Student: The target is ADP-ribosylation factor, with this sequence: MGNLFGSLFKGLFGKKEVRILMVGLDAAGKTTILYKLKLGEIVTTIPTIGFNVETVEYKNISFTVWDVGGQDKIRPLWRHYFQNTQGLIFVVDSNDRERVNEARDELMRMLSEDELRDAALLVFANKQDLPNAMNAAEVTDKLGLHSLRHRTWYIQATCATNGDGLYEGLDWLSNELKGQK

The starting minibinder is: QSPEEARAIAAELARLFRRIKELFAIGLKLIDKMEEGDEGLEAEFKAYADEFFATVERFVRVKHLQ

The two are predicted to dock like this:
Amino acid sequence: MGNLFGSLFKGLFGKKEVRILMVGLDAAGKTTILYKLKLGEIVTTIPTIGFNVETVEYKNISFTVWDVGGQDKIRPLWRHYFQNTQGLIFVVDSNDRERVNEARDELMRMLSEDELRDAALLVFANKQDLPNAMNAAEVTDKLGLHSLRHRTWYIQATCATNGDGLYEGLDWLSNELKGQK
Amino acid sequence: QSPEEARAIAAELARLFRRIKELFAIGLKLIDKMEEGDEGLEAEFKAYADEFFATVERFVRVKHLQ
């Protein structure tokens, strides 16, 4: 189990550094996904300086969970990180109908950043194990994904706690990143 | 890992953490100047951001040695 996800990224090992940014509202499951990948030790920055992210590095690939709530003053600093981001994973709680519009607004804000213009977008419609969860088609509709122009995107239903869907989503992302120059 | 190696790792982490704090303060000052409309700061900010993220990455790598 530990290196199954790592094998998906073999085709990227010849590239320079590959950075994948994972975003989404709090409690959507981002940290659970990061731990489930079992790619290595997760390192957090020190929250007292207003820079709170969780990162795991695997070979030349970096996965970073980003918690940026309320930190707009340091956004110019974050934009430099965006410039080196090839993949964007947006995690949404499919069972949280109350906050799905907030999730859409956050997604569109991230996609409006010029520095992320070329990043491939993978959406994890997470928490599909819950009986009232929106399916992937409903999440697609609520997030407005069909309205995106000039953006490569894919949506994958997932249950991060048991790992369902993670391999399929990351396989798509890895294949997309292999095609980038 | 010997006691000397453990002390060297701890010392390097302390040095890197101190540098990260210094760089963060420098960054806030640069951002303030850019928000005030100062021009010509793009190269300085890029050099700062490059060093900041390199220092954070070094901190992460050294911490893995503990």
């Amino acid at each position: 189990m530990g290196n199954l996800f790592g094998s998906l990224f073999k085709g990227l090992f010849g590239k320079k550094e590959v950075r994948i940014l994972m975003v989404g509202l709090d409690a959507a499951g981002k940290t659970t996904i990061l731990y489930k990948l079992k790619l290595g030790e997760i390192v957090t920055t020190i929250p007292t300086i207003g820079f709170n992210v969780e990162t795991v590095e695997y070979k030349n690939i970096s996965f970073t969970v980003w918690d940026v709530g309320g930190q707009d003053k340091i956004r110019p600093l974050w934009r430099h990180y965006f410039q080196n981001t090839q993949g964007l994973i947006f995690v949404v709680d499919s069972n949280d109908r109350e906050r799905v519009n907030e999730a859409r607004d956050e997604l569109m804000r991230m996609l409006s950043e010029d520095e992320l213009r070329d990043a491939a977008l993978l959406v994890f419609a997470n928490k599909q194990d819950l009986p009232n969860a929106m399916n992937a088609a409903e999440v697609t509709d609520k997030l407005g994904l069909h309205s995106l122009r000039h953006r490569t995107w894919y949506i994958q239903a997932t249950c991060a706690t048991n790992g369902d869907g993670l391999y399929e989503g990351l396989d798509w992302l890895s294949n997309e990143l292999k095609g980038q120059k | 890992q010997s006691p000397e190696e453990a002390r060297a790792i701890a010392a390097e982490l302390a040095r890197l953490f101190r540098r990260i704090k210094e760089l963060f303060a420098i960054g806030l000052k640069l951002i303030d100047k850019m928000e005030e409309g100062d021009e010509g700061l793009e190269a300085e900010f890029k050099a700062y951001a490059d060093e900041f993220f390199a220092t954070v990455e070094r901190f992460v790598r050294v911490k893995h040695l503990q």

Tutor: The structures and changes in binding all come from a model's predictions of each variant's interface, not from measurements.

Student: What does the binder edit I20M do?

Tutor: The calculation is indifferent to it, so the starting design remains our baseline. A flexible methionine replaces a branched isoleucine on helix 1, but neither version can be placed reliably on the target, leaving no contacts to compare.

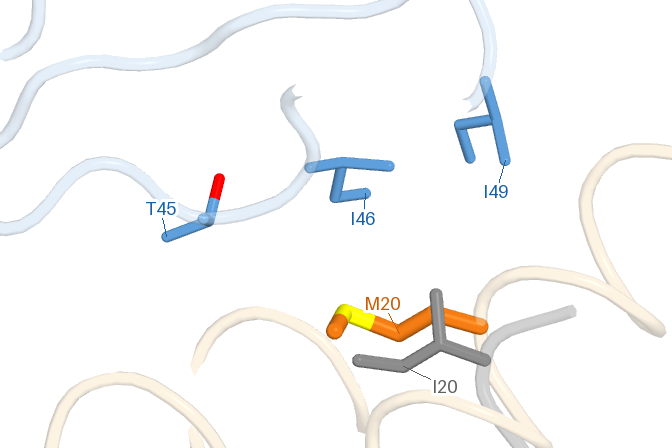
I20M is shown with the old side chain in gray, the new one in orange, and target residues T45, I46 and I49 in blue. Each close-up shows one of several predicted models, with close polar atoms joined by dashes; the text goes by what most predictions agree on, which may be fewer bonds.

Student: How about R61H, on helix 2?

Tutor: It makes no real difference, and the baseline stays. Trading a long, positive arginine for a shorter, mostly neutral histidine leaves the binder's placement uncertain.

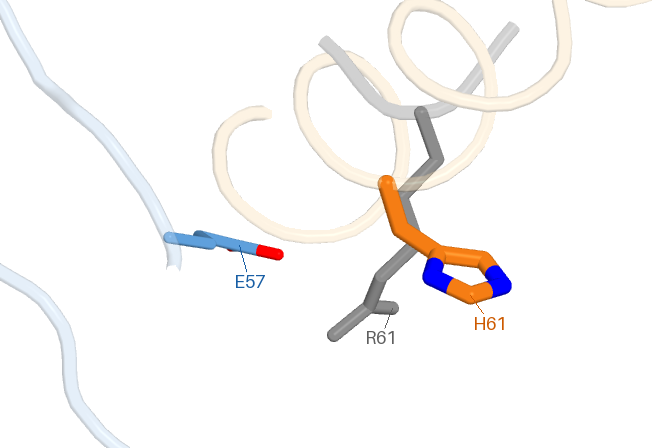
R61H is shown with target E57.

Student: What happens with V56W, on the same helix?

Tutor: This edit is favored by the calculation and enters the baseline. With valine there is no dependable docking arrangement, whereas the tryptophan rests against target V43, T45 and V53. Its broad ring probably covers a largely nonpolar patch that a small side chain cannot span.

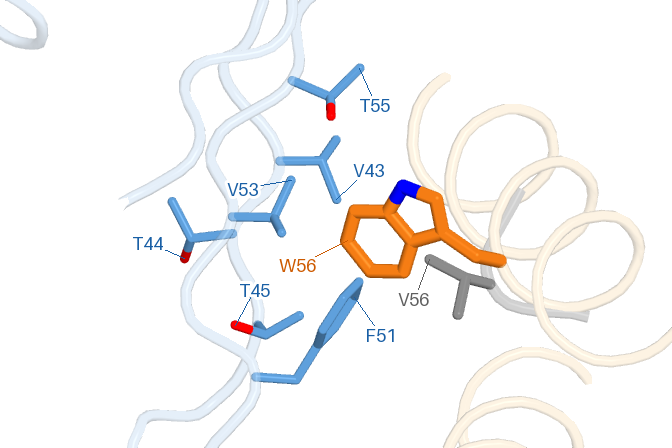
V56W is shown among target V43, T44, T45, F51, V53 and T55.

Student: And F52Y, one helical turn away?

Tutor: The calculation strongly disfavors it, so F52 stays. That phenylalanine lies against target F51 and L77, and with tyrosine the binder no longer docks convincingly. The only addition is a hydroxyl, which suggests that this greasy spot tolerates a polar group poorly.

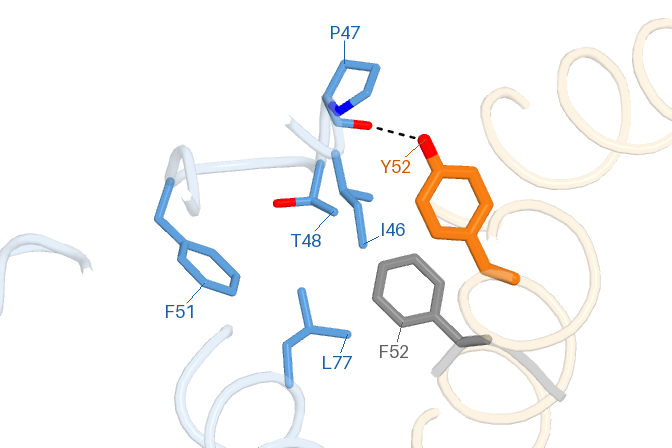
F52Y appears with target I46, P47, T48, F51 and L77.

Student: The next step pairs K21I on helix 1 with A49Y on helix 2. How does it fare?

Tutor: The pair is heavily disfavored, and neither edit is kept. In the baseline, binder K21 touches target I49 and binder A49 sits against target H80, but the variant has no reliable placement. Tyrosine may be too bulky for the alanine's space, though this step cannot separate that from losing the lysine.

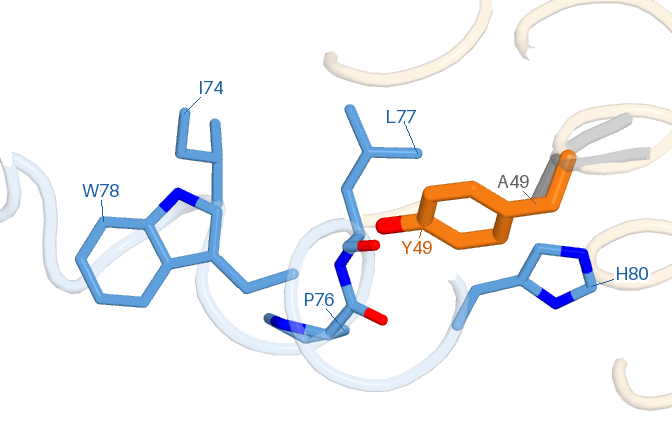
A49Y is shown with target I74, P76, L77, W78 and H80, with the variant superimposed on the earlier design's pose.

Student: What about H64Q, near the end of helix 2?

Tutor: It is favored, and we carry it forward. The histidine touches target E41 and E57 and hydrogen bonds to the backbone of E41, while the glutamine bonds to the backbone of target E57 instead. Elsewhere, binder E35 gains a salt bridge with target K73. The flexible amide may let the binder settle a little differently.

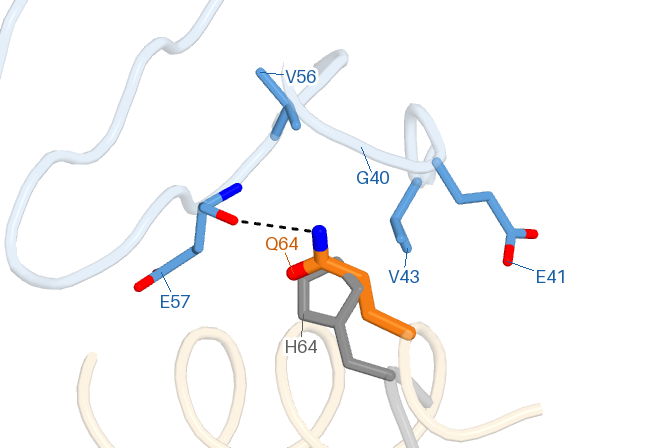
H64Q is drawn with target G40, E41, V43, V56 and E57.

Student: What comes of E57D, on the binder's second helix?

Tutor: The calculation has no preference, so the baseline holds. Either acid forms a salt bridge with target R19 while lying near the target's negative E17 and E57. Shortening the side chain seems to preserve that mix of attraction and repulsion.

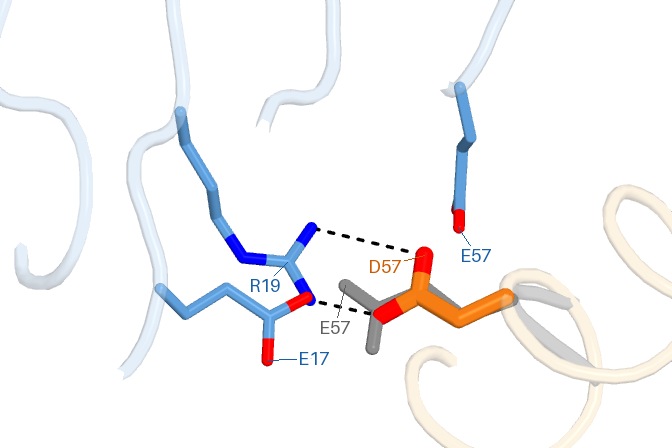
The binder's E57D is shown with target E17, R19 and E57.

Student: And A49S?

Tutor: That is sharply disfavored by the calculation, and alanine stays. Binder A49 nestles against target H80, but with serine the whole binder's placement becomes uncertain. Along with the step containing tyrosine, this suggests a need for something both small and nonpolar, although the contact alone hardly explains so large an effect.

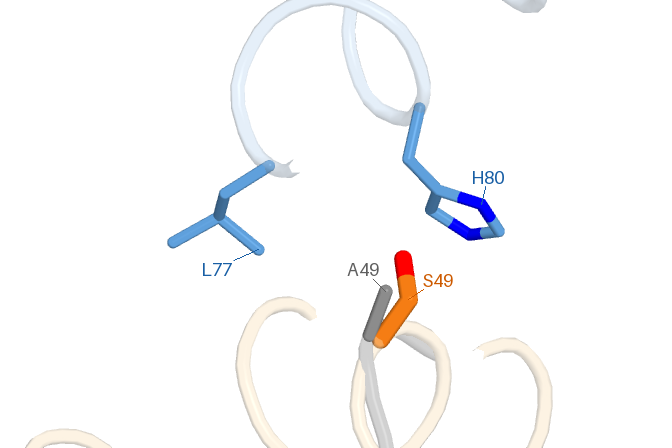
A49S is shown with target L77 and H80, with the variant overlaid on the earlier design's pose.

Student: How do F17E on helix 1 and K46A on helix 2 do together?

Tutor: The calculation favors them, and both join the baseline. Binder position 17 touches target I46 before and after, and binder position 46 only grazes target H80 either way. Binder E57 now packs against target E57, while binder F53 loses contact with target H80. These shifts don't clearly explain the gain, and neither edit can be credited alone.

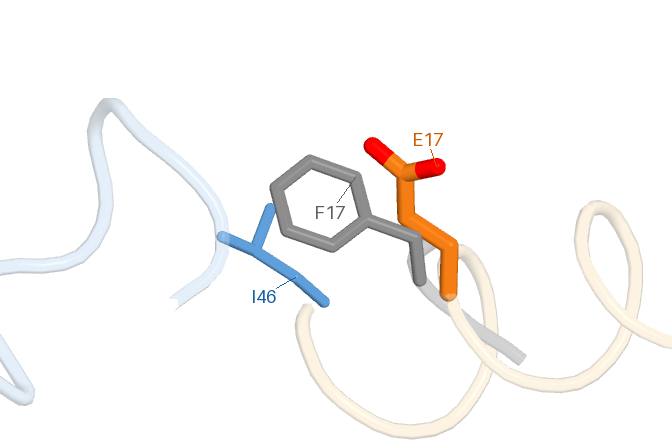
F17E is shown beside target I46.

Student: What does G27I do on helix 1?

Tutor: It is favored and becomes part of the baseline. Glycine makes no consistent contact, whereas isoleucine reaches target L77, and binder D50 also comes to rest against target H80. The new side chain plausibly fills a gap in the hydrophobic interface, and replacing glycine may steady the helix too.

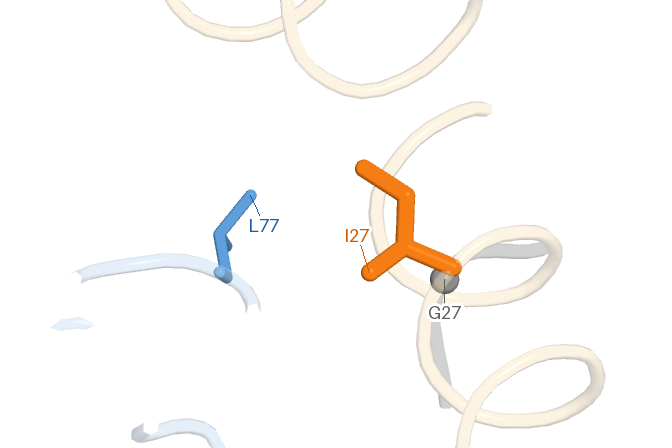
G27I appears with target L77.

Student: What about E17R with I20V, both on the binder's first helix?

Tutor: The result is about level with the baseline, so neither is adopted. Binder E17 and I20 both lean on target I46, but arginine only brushes it and valine has no lasting contact. Binder K21 also loses target I49, while binder K63 gains a salt bridge with target E41. Either these changes offset each other, or this edge contributes little.

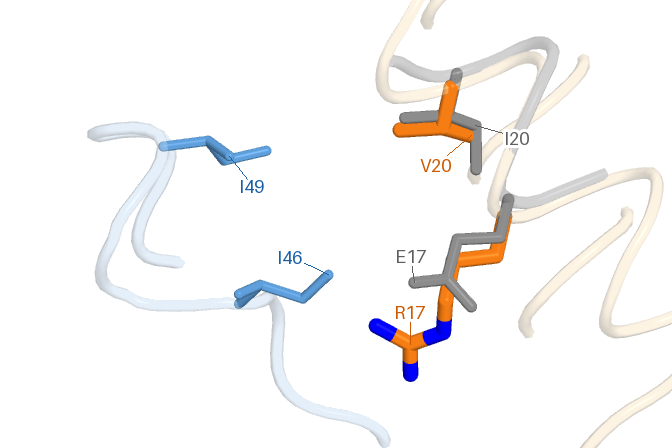
E17R and I20V are shown with target I46 and I49.

Student: How does F53V fare, on helix 2?

Tutor: It is disfavored by the calculation and dropped. Phenylalanine spans target F51, L77 and Y81, while valine reaches only Y81. Binder I20, F45 and E57 also lose packing contacts, though binder Q64 gains a hydrogen bond to the backbone of target E41. Valine is probably too small to fill this hydrophobic cluster.

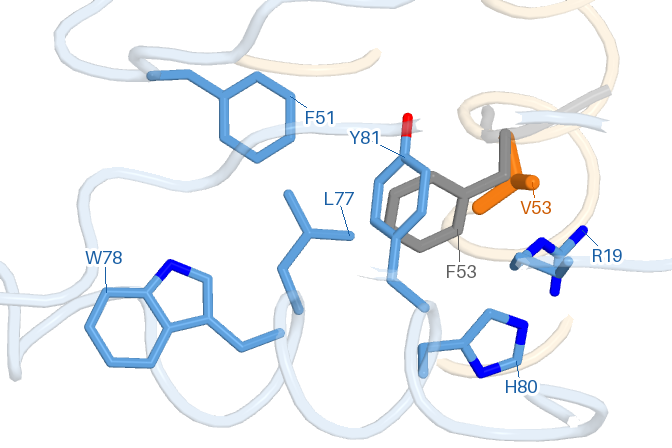
F53V is drawn among target R19, F51, L77, W78, H80 and Y81.

Student: And F53I combined with E57H?

Tutor: The calculation neither favors nor disfavors the pair, so the baseline is unchanged. Like valine, isoleucine keeps only target Y81, and binder F45 loses target L77. Histidine gives up the salt bridge to target R19 but avoids the like-charge repulsion, hydrogen bonds to target E57, and touches both that residue and target Y81. It may compensate for the missing phenylalanine, or isoleucine may simply fill more space than valine.

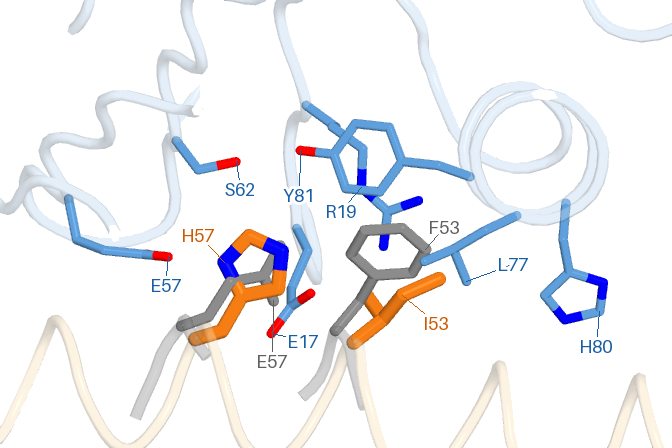
F53I and E57H are shown with target E17, R19, E57, S62, L77, H80 and Y81.

Student: What happens with W56N?

Tutor: This edit is disfavored, and tryptophan stays. In the current baseline, W56 covers target V43, T44, T45, F51, V53 and T55, and hydrogen bonds to T55. Asparagine merely skims target T45. Binder K21, F45 and D50 lose contacts as well, while binder F53 and Q64 gain some. A small polar group apparently cannot replace the ring's broad surface.

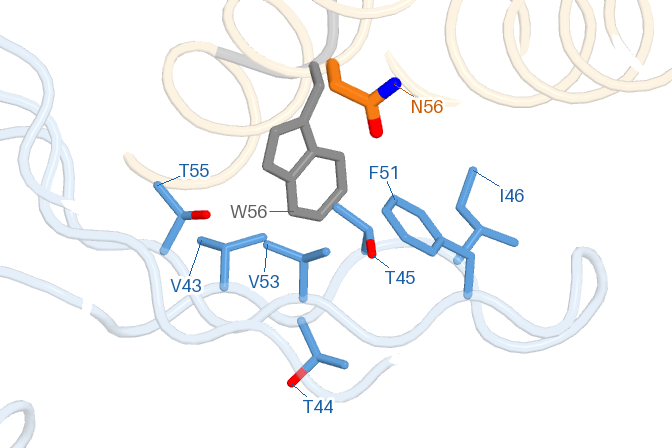
W56N appears among target V43, T44, T45, I46, F51, V53 and T55.

Student: What about V60M, a turn further along helix 2?

Tutor: The calculation disfavors it, so V60 is retained. Valine fits against target V43, T55, V56 and E57, whereas methionine keeps only V43 and T55. Binder F53 trades target F51 for H80, and binder F45 and D50 lose packing contacts. The longer side chain may fit poorly here and nudge the helix out of position.

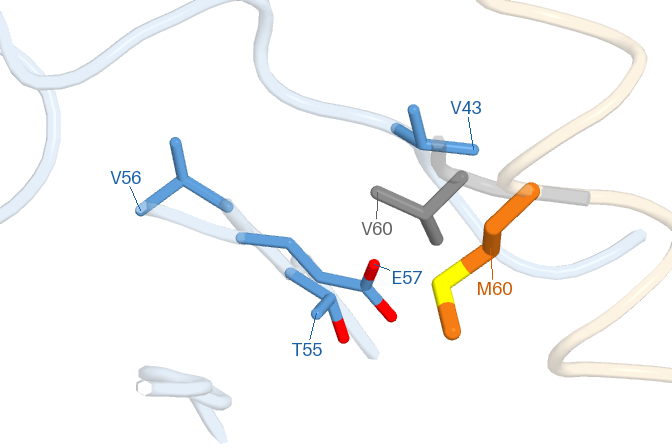
V60M is shown with target V43, T55, V56 and E57.

Student: Which design comes out best overall?

Tutor: The one carrying V56W, H64Q, F17E, K46A and G27I, which the calculation strongly favors over the start and docks with confidence. Its sequence is: QSPEEARAIAAELARLERRIKELFAIILKLIDKMEEGDEGLEAEFAAYADEFFATWERFVRVKQLQ

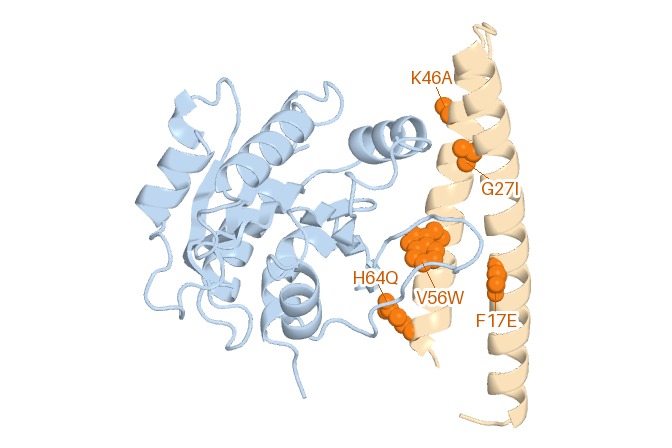
The final complex has the target in pale blue and the binder in pale orange, with side chains that differ from the start as orange spheres.

Student: So what does this target want from a binder?

Tutor: The predictions favor a closely fitted hydrophobic face, centered on helix 2. It has tryptophan at binder position 56, spread over the target patch around V43, T45 and V53, and phenylalanines at binder 52 and 53 against target F51 and L77, with the latter also reaching target Y81. Small side chains complete the fit: alanine at binder 49 against target H80, and compact valine at binder 60.

On helix 1, they favor isoleucine at 27, reaching target L77 alongside binder F24, which no step tests. Polar groups suit the rim, where binder Q64 hydrogen bonds to the target's backbone. Binder positions 17, 20 and 57 appear more forgiving, though much of that evidence comes from paired edits.

For predicted binding, the changes to avoid are adding a hydroxyl at binder 49 or 52, shrinking 53 to valine, giving up the large ring at 56, and lengthening 60 to methionine.